# Tuning a minibinder against a DUF5348 domain-containing protein

The starting design is a helical minibinder of 70 residues, and its target is a DUF5348 domain-containing protein from Exiguobacterium. The binder has no reliable placement on the target, so we can't yet say how it sits. All structures here are computed, and every statement about binding comes from a prediction of the interface, not a measurement.

Target sequence: MLPSTSKNALQSLTELSKELERSLKQIGYEKGTDTFDEVNFPEYTDPRDSEFVQSRLIQVLQTLDTISEDIMYLNQPVRTKGYLIKQKNGRFSLNDIELRSGMLVEILDDDFEWRLTRIEYGGDYASPFSHYYAVALGKNIALDSRECRIRV

Starting binder: KVSLKELYRRQDAIRYELYDRFERYLDEGYSESEAEERTKEYILRKFPDITRFEAKIMLQFFLFWYRRFN

Each design is built on the baseline, meaning the best design so far, and compared with it. Substitutions are always in the binder.

## 1. F61→L

This swaps an aromatic ring in helix 3 for a smaller, branched hydrophobic side chain. With the placement uncertain, F61 has no known partners.

Versus the baseline, the F61→L variant is probably the weaker binder. It has no dependable pose either, so contacts can't explain the drop. F61 stays.

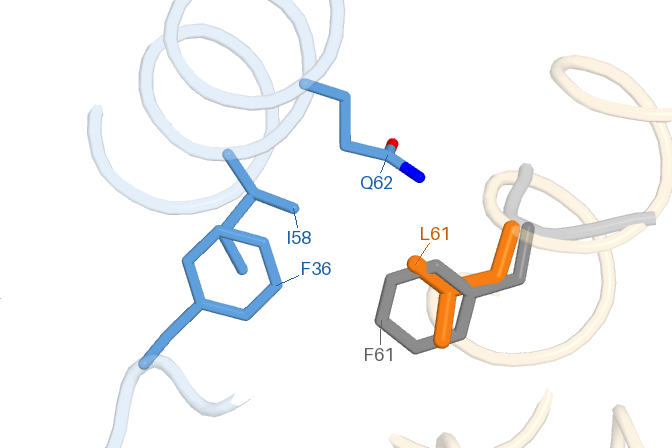
F61→L near target F36, I58 and Q62, with the old side chain in gray, the new one in orange and target residues in blue. These views use one predicted model apiece and draw its polar contacts as dashes; a bond that most other predictions lack is treated as absent in the text.

## 2. F53→M

F53, earlier in helix 3 and also without assignable contacts, becomes a flexible methionine.

In the F53→M variant, the predicted bond with the target is weaker than in the baseline. The pose remains unresolved. A rigid ring may offer something that a flexible chain doesn't, but that is a guess. F53 is kept.

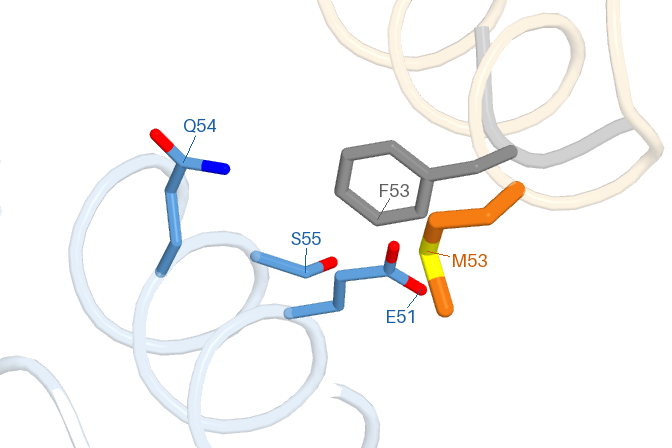
F53→M with target E51, Q54 and S55.

## 3. F61→Q

Back at binder position 61, the phenylalanine, whose partners are still unknown, gives way to a polar amide.

Applied to this binder, F61→Q is predicted to be detrimental to binding, and again no trustworthy pose emerges. Both a hydrophobic and a polar replacement have fallen short, which suggests that the ring's size or shape matters. The baseline is unchanged.

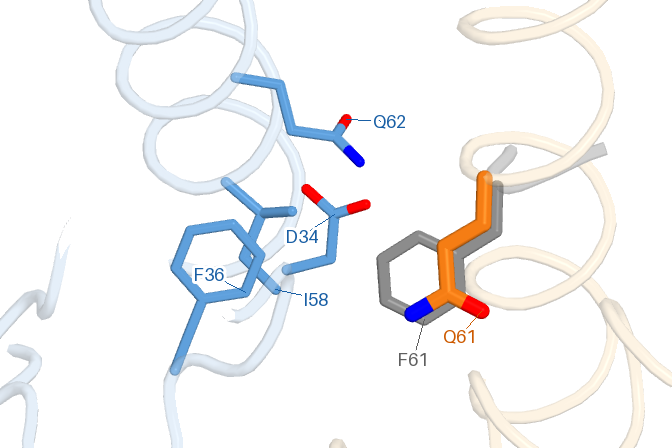
F61→Q with target D34, F36, I58 and Q62.

## 4. I57→L

This substitution in helix 3 keeps size and hydrophobicity and only moves the side chain's branch point. What I57 touches is uncertain.

Relative to the baseline, I57→L makes the modelled interaction neither stronger nor weaker. The binder still has no settled placement, so there is little to interpret, and I57 remains.

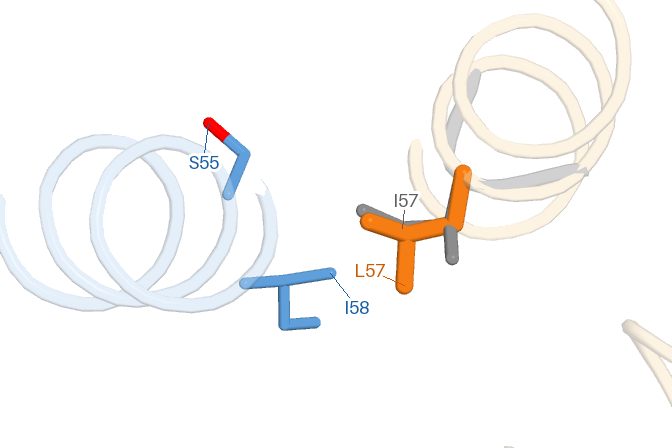
I57→L with target S55 and I58.

## 5. L4→F

Near the start of helix 1, a leucine with no established contacts becomes a larger, aromatic phenylalanine.

If L4→F is introduced, the predicted verdict for binding is improvement, and the binder now has a credible pose. F4 rests against target F36, D37 and I58, and its backbone hydrogen-bonds to D37. The ring probably fills the hydrophobic patch formed by F36 and I58 well enough to anchor this end of the helix. This design becomes the baseline.

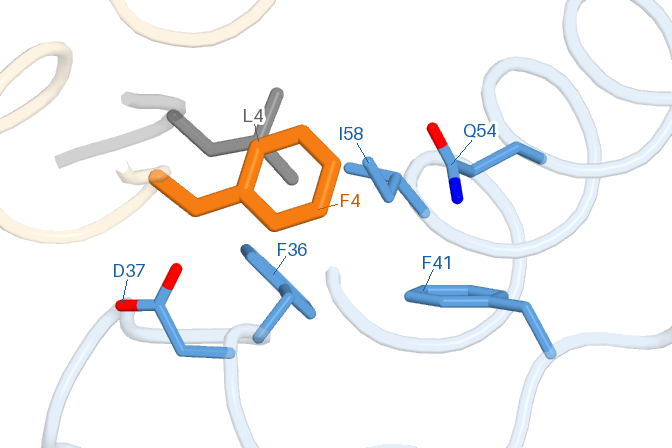
L4→F with target F36, D37, F41, Q54 and I58.

## 6. E23→R

Further along helix 1, E23 only grazes target K139. Arginine reverses its charge.

Versus the baseline, the E23→R variant is probably an equally good binder. R23 finds no consistent partner, and packing is lost elsewhere: binder Y8 on target D34, binder F64 on target T66, and binder F69 on target L104. The glutamate's marginal contact apparently contributes little in this pose. With nothing gained, E23 stays.

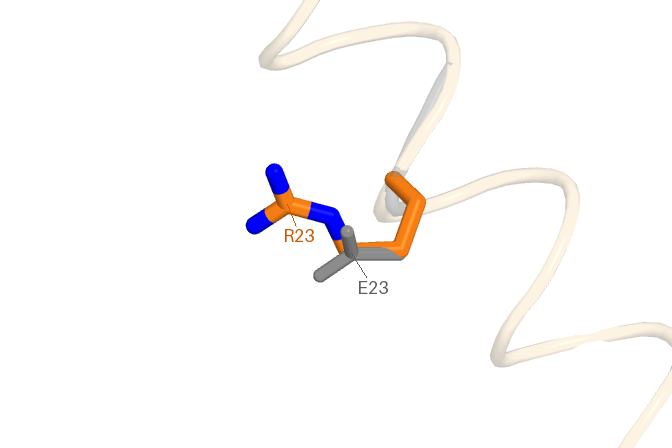
E23→R, with the old binder laid onto the new pose and no target residue near enough to draw.

## 7. F64→H

F64 in helix 3 lies against target Q62, T63 and T66, all polar residues of a helix. Histidine keeps a flat ring but adds nitrogens that can hydrogen-bond.

In the F64→H variant, the computed bond with the target is much stronger than in the baseline. H64 still packs against target Q62 and now hydrogen-bonds to T66. Elsewhere, binder Y16 gains a hydrogen bond to target E120, the backbone of binder W65 gains one to target R118, and binder F69 settles against target T117.

The likely lesson is that a polar surface prefers a ring that can satisfy its hydrogen-bonding groups, and that a better fit here helps seat the binder against the target's strands too. H64 joins the baseline.

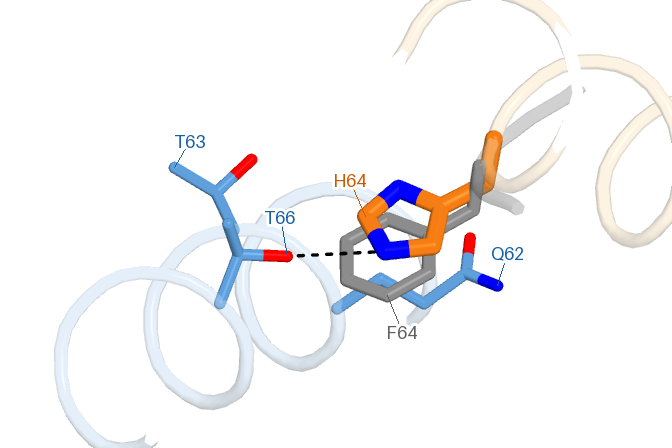
F64→H with target Q62, T63 and T66.

## 8. Y19→R and N70→R

Two arginines go in together. Y19 in helix 1 hydrogen-bonds to target Y133, while N70, at the binder's C-terminus, just brushes target V135.

Applied to this binder, the pair is predicted to be beneficial for binding. R19 hydrogen-bonds to the backbone of target Y121. R70 takes over as the hydrogen-bond partner of target Y133 and packs against V135, although it also sits near the like charge of target R118.

Arginine's reach and multiple donors plausibly outweigh that repulsion. Neither substitution is tested alone, so the credit can't be divided. Both are carried forward.

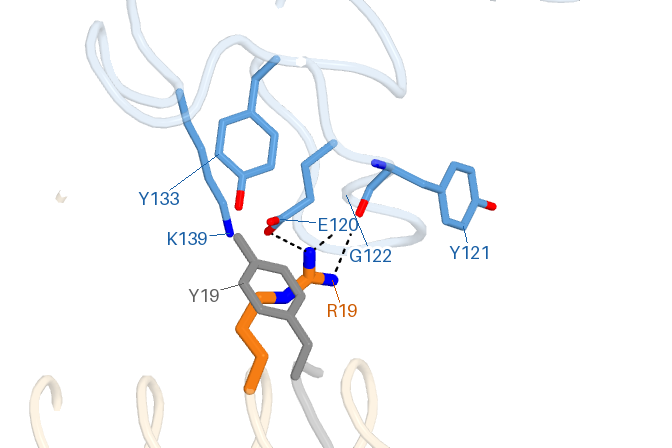
Y19→R with target E120, Y121, G122, Y133 and K139.

## 9. R68→H

R68, in the binder's C-terminal loop, packs against target T66, forms salt bridges with target E69 and D70, and makes a backbone hydrogen bond to target R118. Histidine is shorter and mostly uncharged.

Relative to the baseline, R68→H makes the predicted interaction weaker. H68 retains the packing and the backbone bond, but both salt bridges disappear. Binder F69 trades its packing on target R118 for a backbone hydrogen bond to T117, and binder R70 loses its bond to target Y133. The acidic pair most likely needs a long, positively charged partner, so R68 stays.

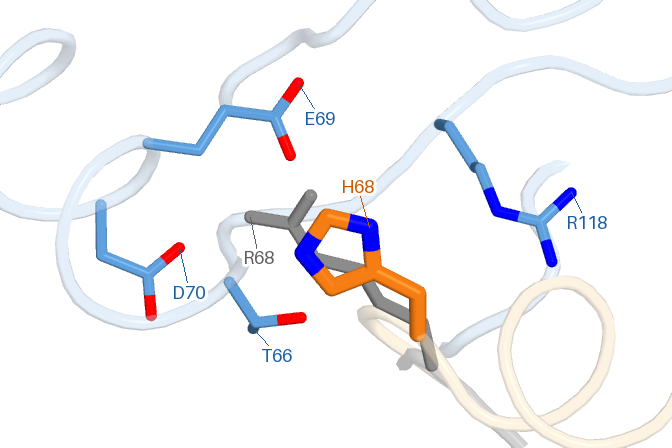
R68→H with target T66, E69, D70 and R118.

## 10. K56→L

K56 in helix 3 hydrogen-bonds to target S55. Leucine replaces its charged tip with a nonpolar branch.

If K56→L is introduced, the predicted verdict is severe impairment. L56 hardly reaches target S55. Further along, binder W65 loses both its backbone hydrogen bond and its packing with target R118, and binder R70 is no longer near that arginine.

That is a large cost for one hydrogen bond, so I suspect the lysine helps position the whole of helix 3. K56 is retained.

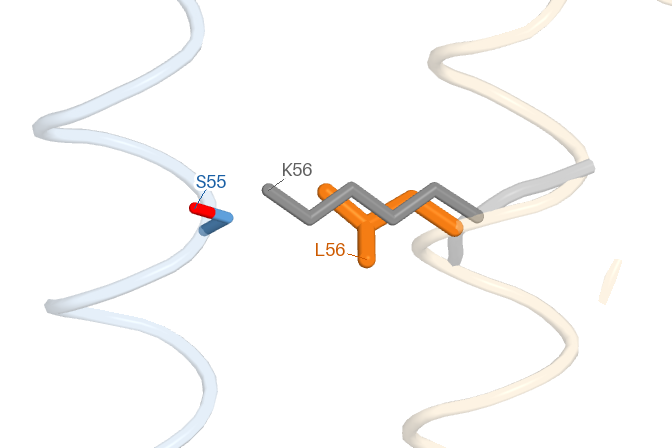
K56→L with target S55.

## 11. D27→E

D27 in helix 1 has no lasting contact with the target. Glutamate extends the same charge by one carbon.

Versus the baseline, the D27→E variant probably binds equally well. E27 doesn't engage the target either, as you would expect for a position outside the interface. The baseline keeps D27.

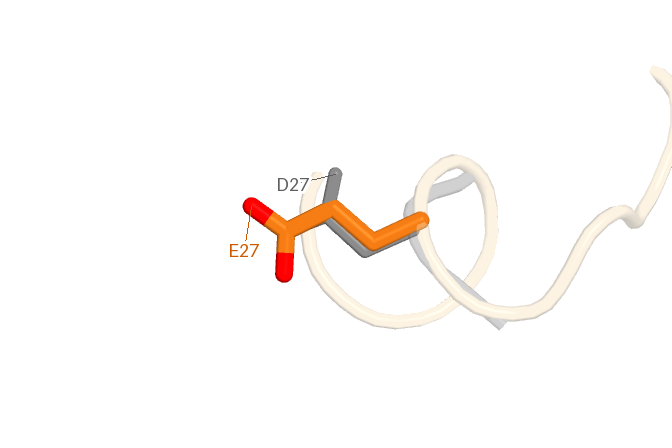
D27→E, with no target residue close enough to show.

## 12. Y16→F

In the current baseline, Y16 of helix 1 leans on target E120. Phenylalanine removes only its hydroxyl.

In the Y16→F variant, the modelled bond with the target is about as strong as in the baseline. F16 has no persistent target contact, which suggests that the tyrosine's contact with E120 is dispensable. Y16 stays, since the swap brings no advantage.

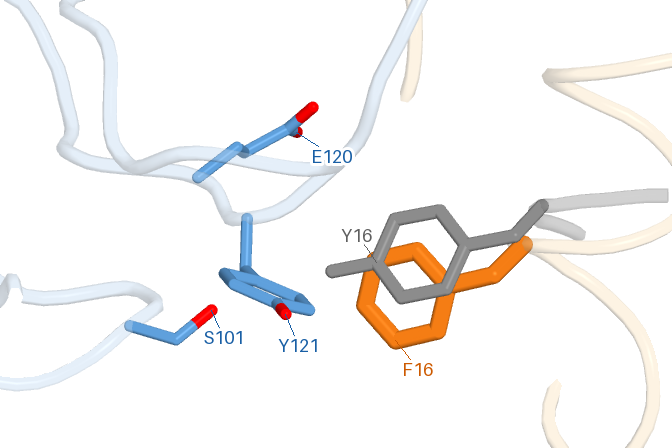
Y16→F with target S101, E120 and Y121.

## 13. Y8→K

Y8 in helix 1 packs against D34, an acidic residue in a target loop. Lysine replaces the ring with a flexible, positive side chain.

Applied to this binder, Y8→K is predicted to be neutral for binding. K8 keeps the packing and adds a salt bridge to target D34. Binder Y16 gains a hydrogen bond to target S101, and binder F69 a backbone one to target T117. Meanwhile, binder W65 comes off target E120, binder F69 comes off target R118, and binder R70 loses its bond to target Y133.

The gains and losses may cancel, or the salt bridge may be worth little because water competes for both charges. Y8 is kept.

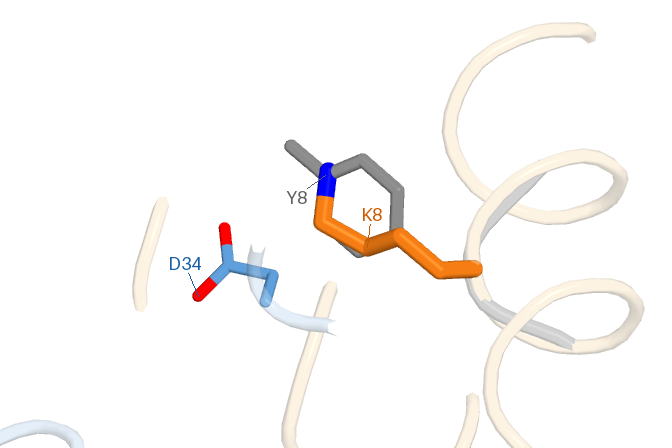
Y8→K with target D34.

## 14. K1→S

The binder's N-terminal lysine, which makes no steady contact with the target, becomes a small, uncharged serine.

Relative to the baseline, K1→S leaves the computed interaction about the same. S1 also stays clear of the target, so this charge seems unimportant to the interface. K1 remains.

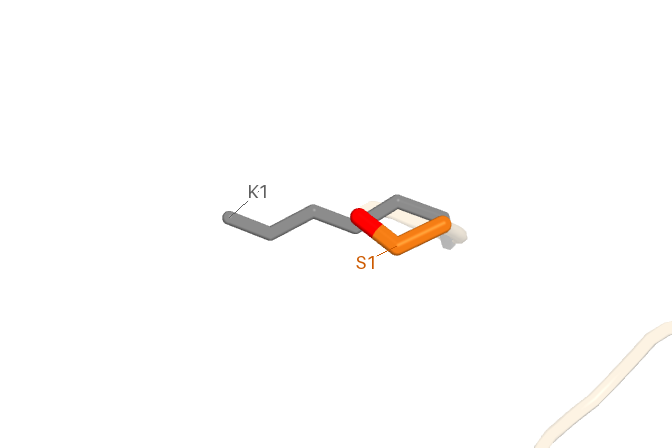
K1→S, with no target residue within drawing range.

## 15. F4→L

This restores the original leucine in the current baseline, where F4 packs against target F36, D37 and I58 and makes a backbone hydrogen bond to D37.

If F4→L is introduced, the predicted verdict is a large impairment. Yet L4 keeps the backbone bond and touches target F36, F41 and I58, while binder I57 picks up target I58. The contacts from binder W65, F69 and R70 that vanish in design 13 vanish here too, but there they come with no net cost.

The contacts alone therefore don't explain the size of the drop. Together with design 5, it suggests that a broad ring fills this patch better than leucine does. F4 stays.

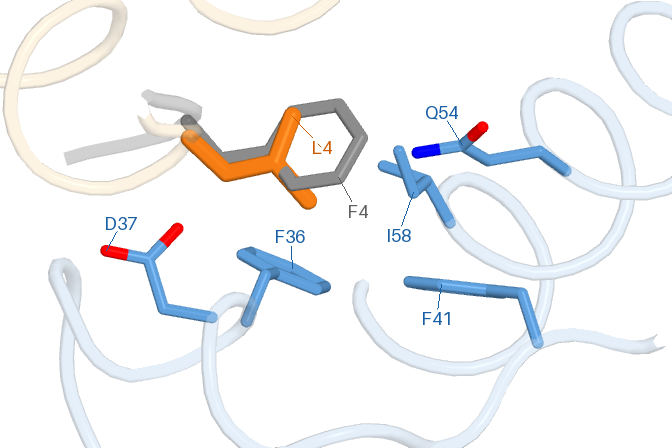
F4→L with target F36, D37, F41, Q54 and I58.

## 16. E23→K

In this baseline, binder E23 forms a salt bridge with target K139. Lysine reverses the charge.

Versus the baseline, the E23→K variant is probably the weaker binder. The bridge is gone, K23 lies against target Y125, and binder D20 ends up near the like charge of target D124.

Why is a charge reversal harmless in design 6? There E23 scarcely reaches target K139, so it presumably has less to lose, though arginine and lysine may also behave differently. E23 is retained.

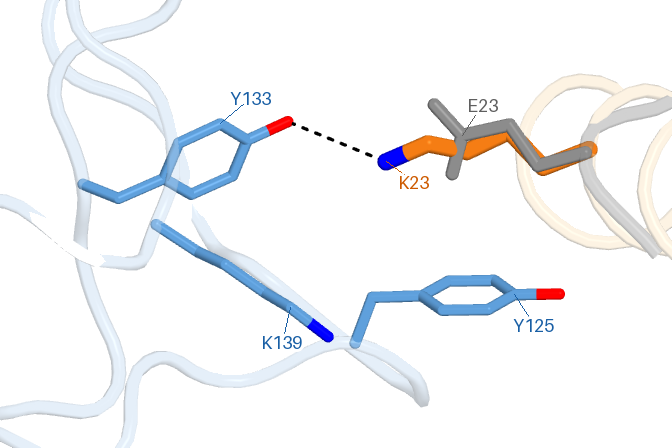
E23→K with target Y125, Y133 and K139.

## 17. F69→M

Binder F69, in the C-terminal loop, packs against target L104, L116, T117 and R118. Methionine is also hydrophobic, but narrower and more flexible.

In the F69→M variant, the predicted bond with the target is weaker than in the baseline. M69 still touches target L104, L116 and T117 and gains backbone hydrogen bonds to T117 and A136, but it no longer packs on R118. The ring probably covers this surface more fully, and the added bonds don't appear to compensate. F69 stays.

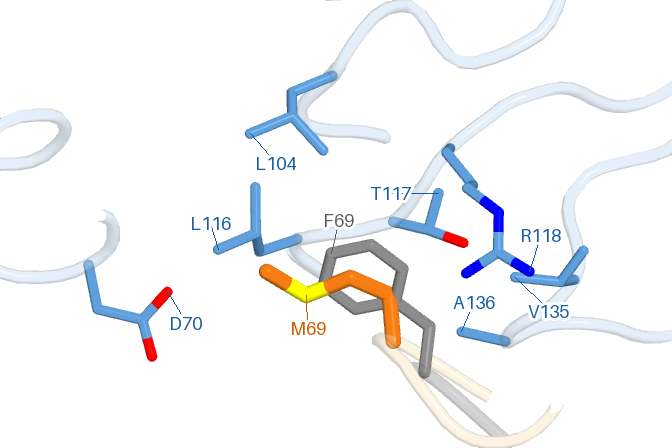
F69→M with target D70, L104, L116, T117, R118, V135 and A136.

## The best design and what this target wants

Design 8 is the best overall, carrying L4→F, Y19→R, F64→H and N70→R. It is predicted to bind far better than the start, and its modelled interface is confident.

Final binder: KVSFKELYRRQDAIRYELRDRFERYLDEGYSESEAEERTKEYILRKFPDITRFEAKIMLQFFLHWYRRFR

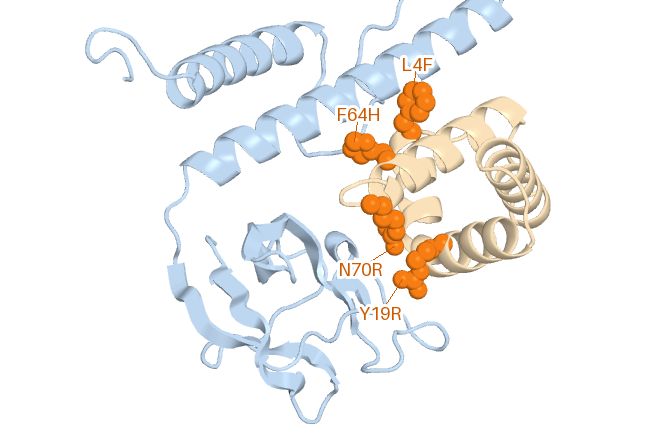
The final complex, with the target in pale blue, the binder in pale orange and side chains that differ from the start as orange spheres.

The predictions favor aromatic rings on the target's hydrophobic patches: binder F4 against target F36 and I58, and binder F69 against target L104 and L116. They also favor phenylalanine at binder positions 61 and 53, which finally rest on target F36 and on target E51 and Q54 respectively, though both were tested only without a reliable pose.

On the polar surfaces, they favor matched partners: binder H64 for target T66, binder K56 for target S55, binder R68 for target E69 and D70, and binder E23 for target K139. The binder's R19 and R70 are supported only as a pair. Binder positions 1, 8, 16, 27 and, less certainly, 57 tolerate the substitutions tried.

The changes to avoid, by these predictions, are replacing the rings at binder positions 4, 53, 61 and 69 with smaller or more flexible chains, putting nonpolar side chains at 56 or 64, and breaking the established salt bridges at 23 and 68.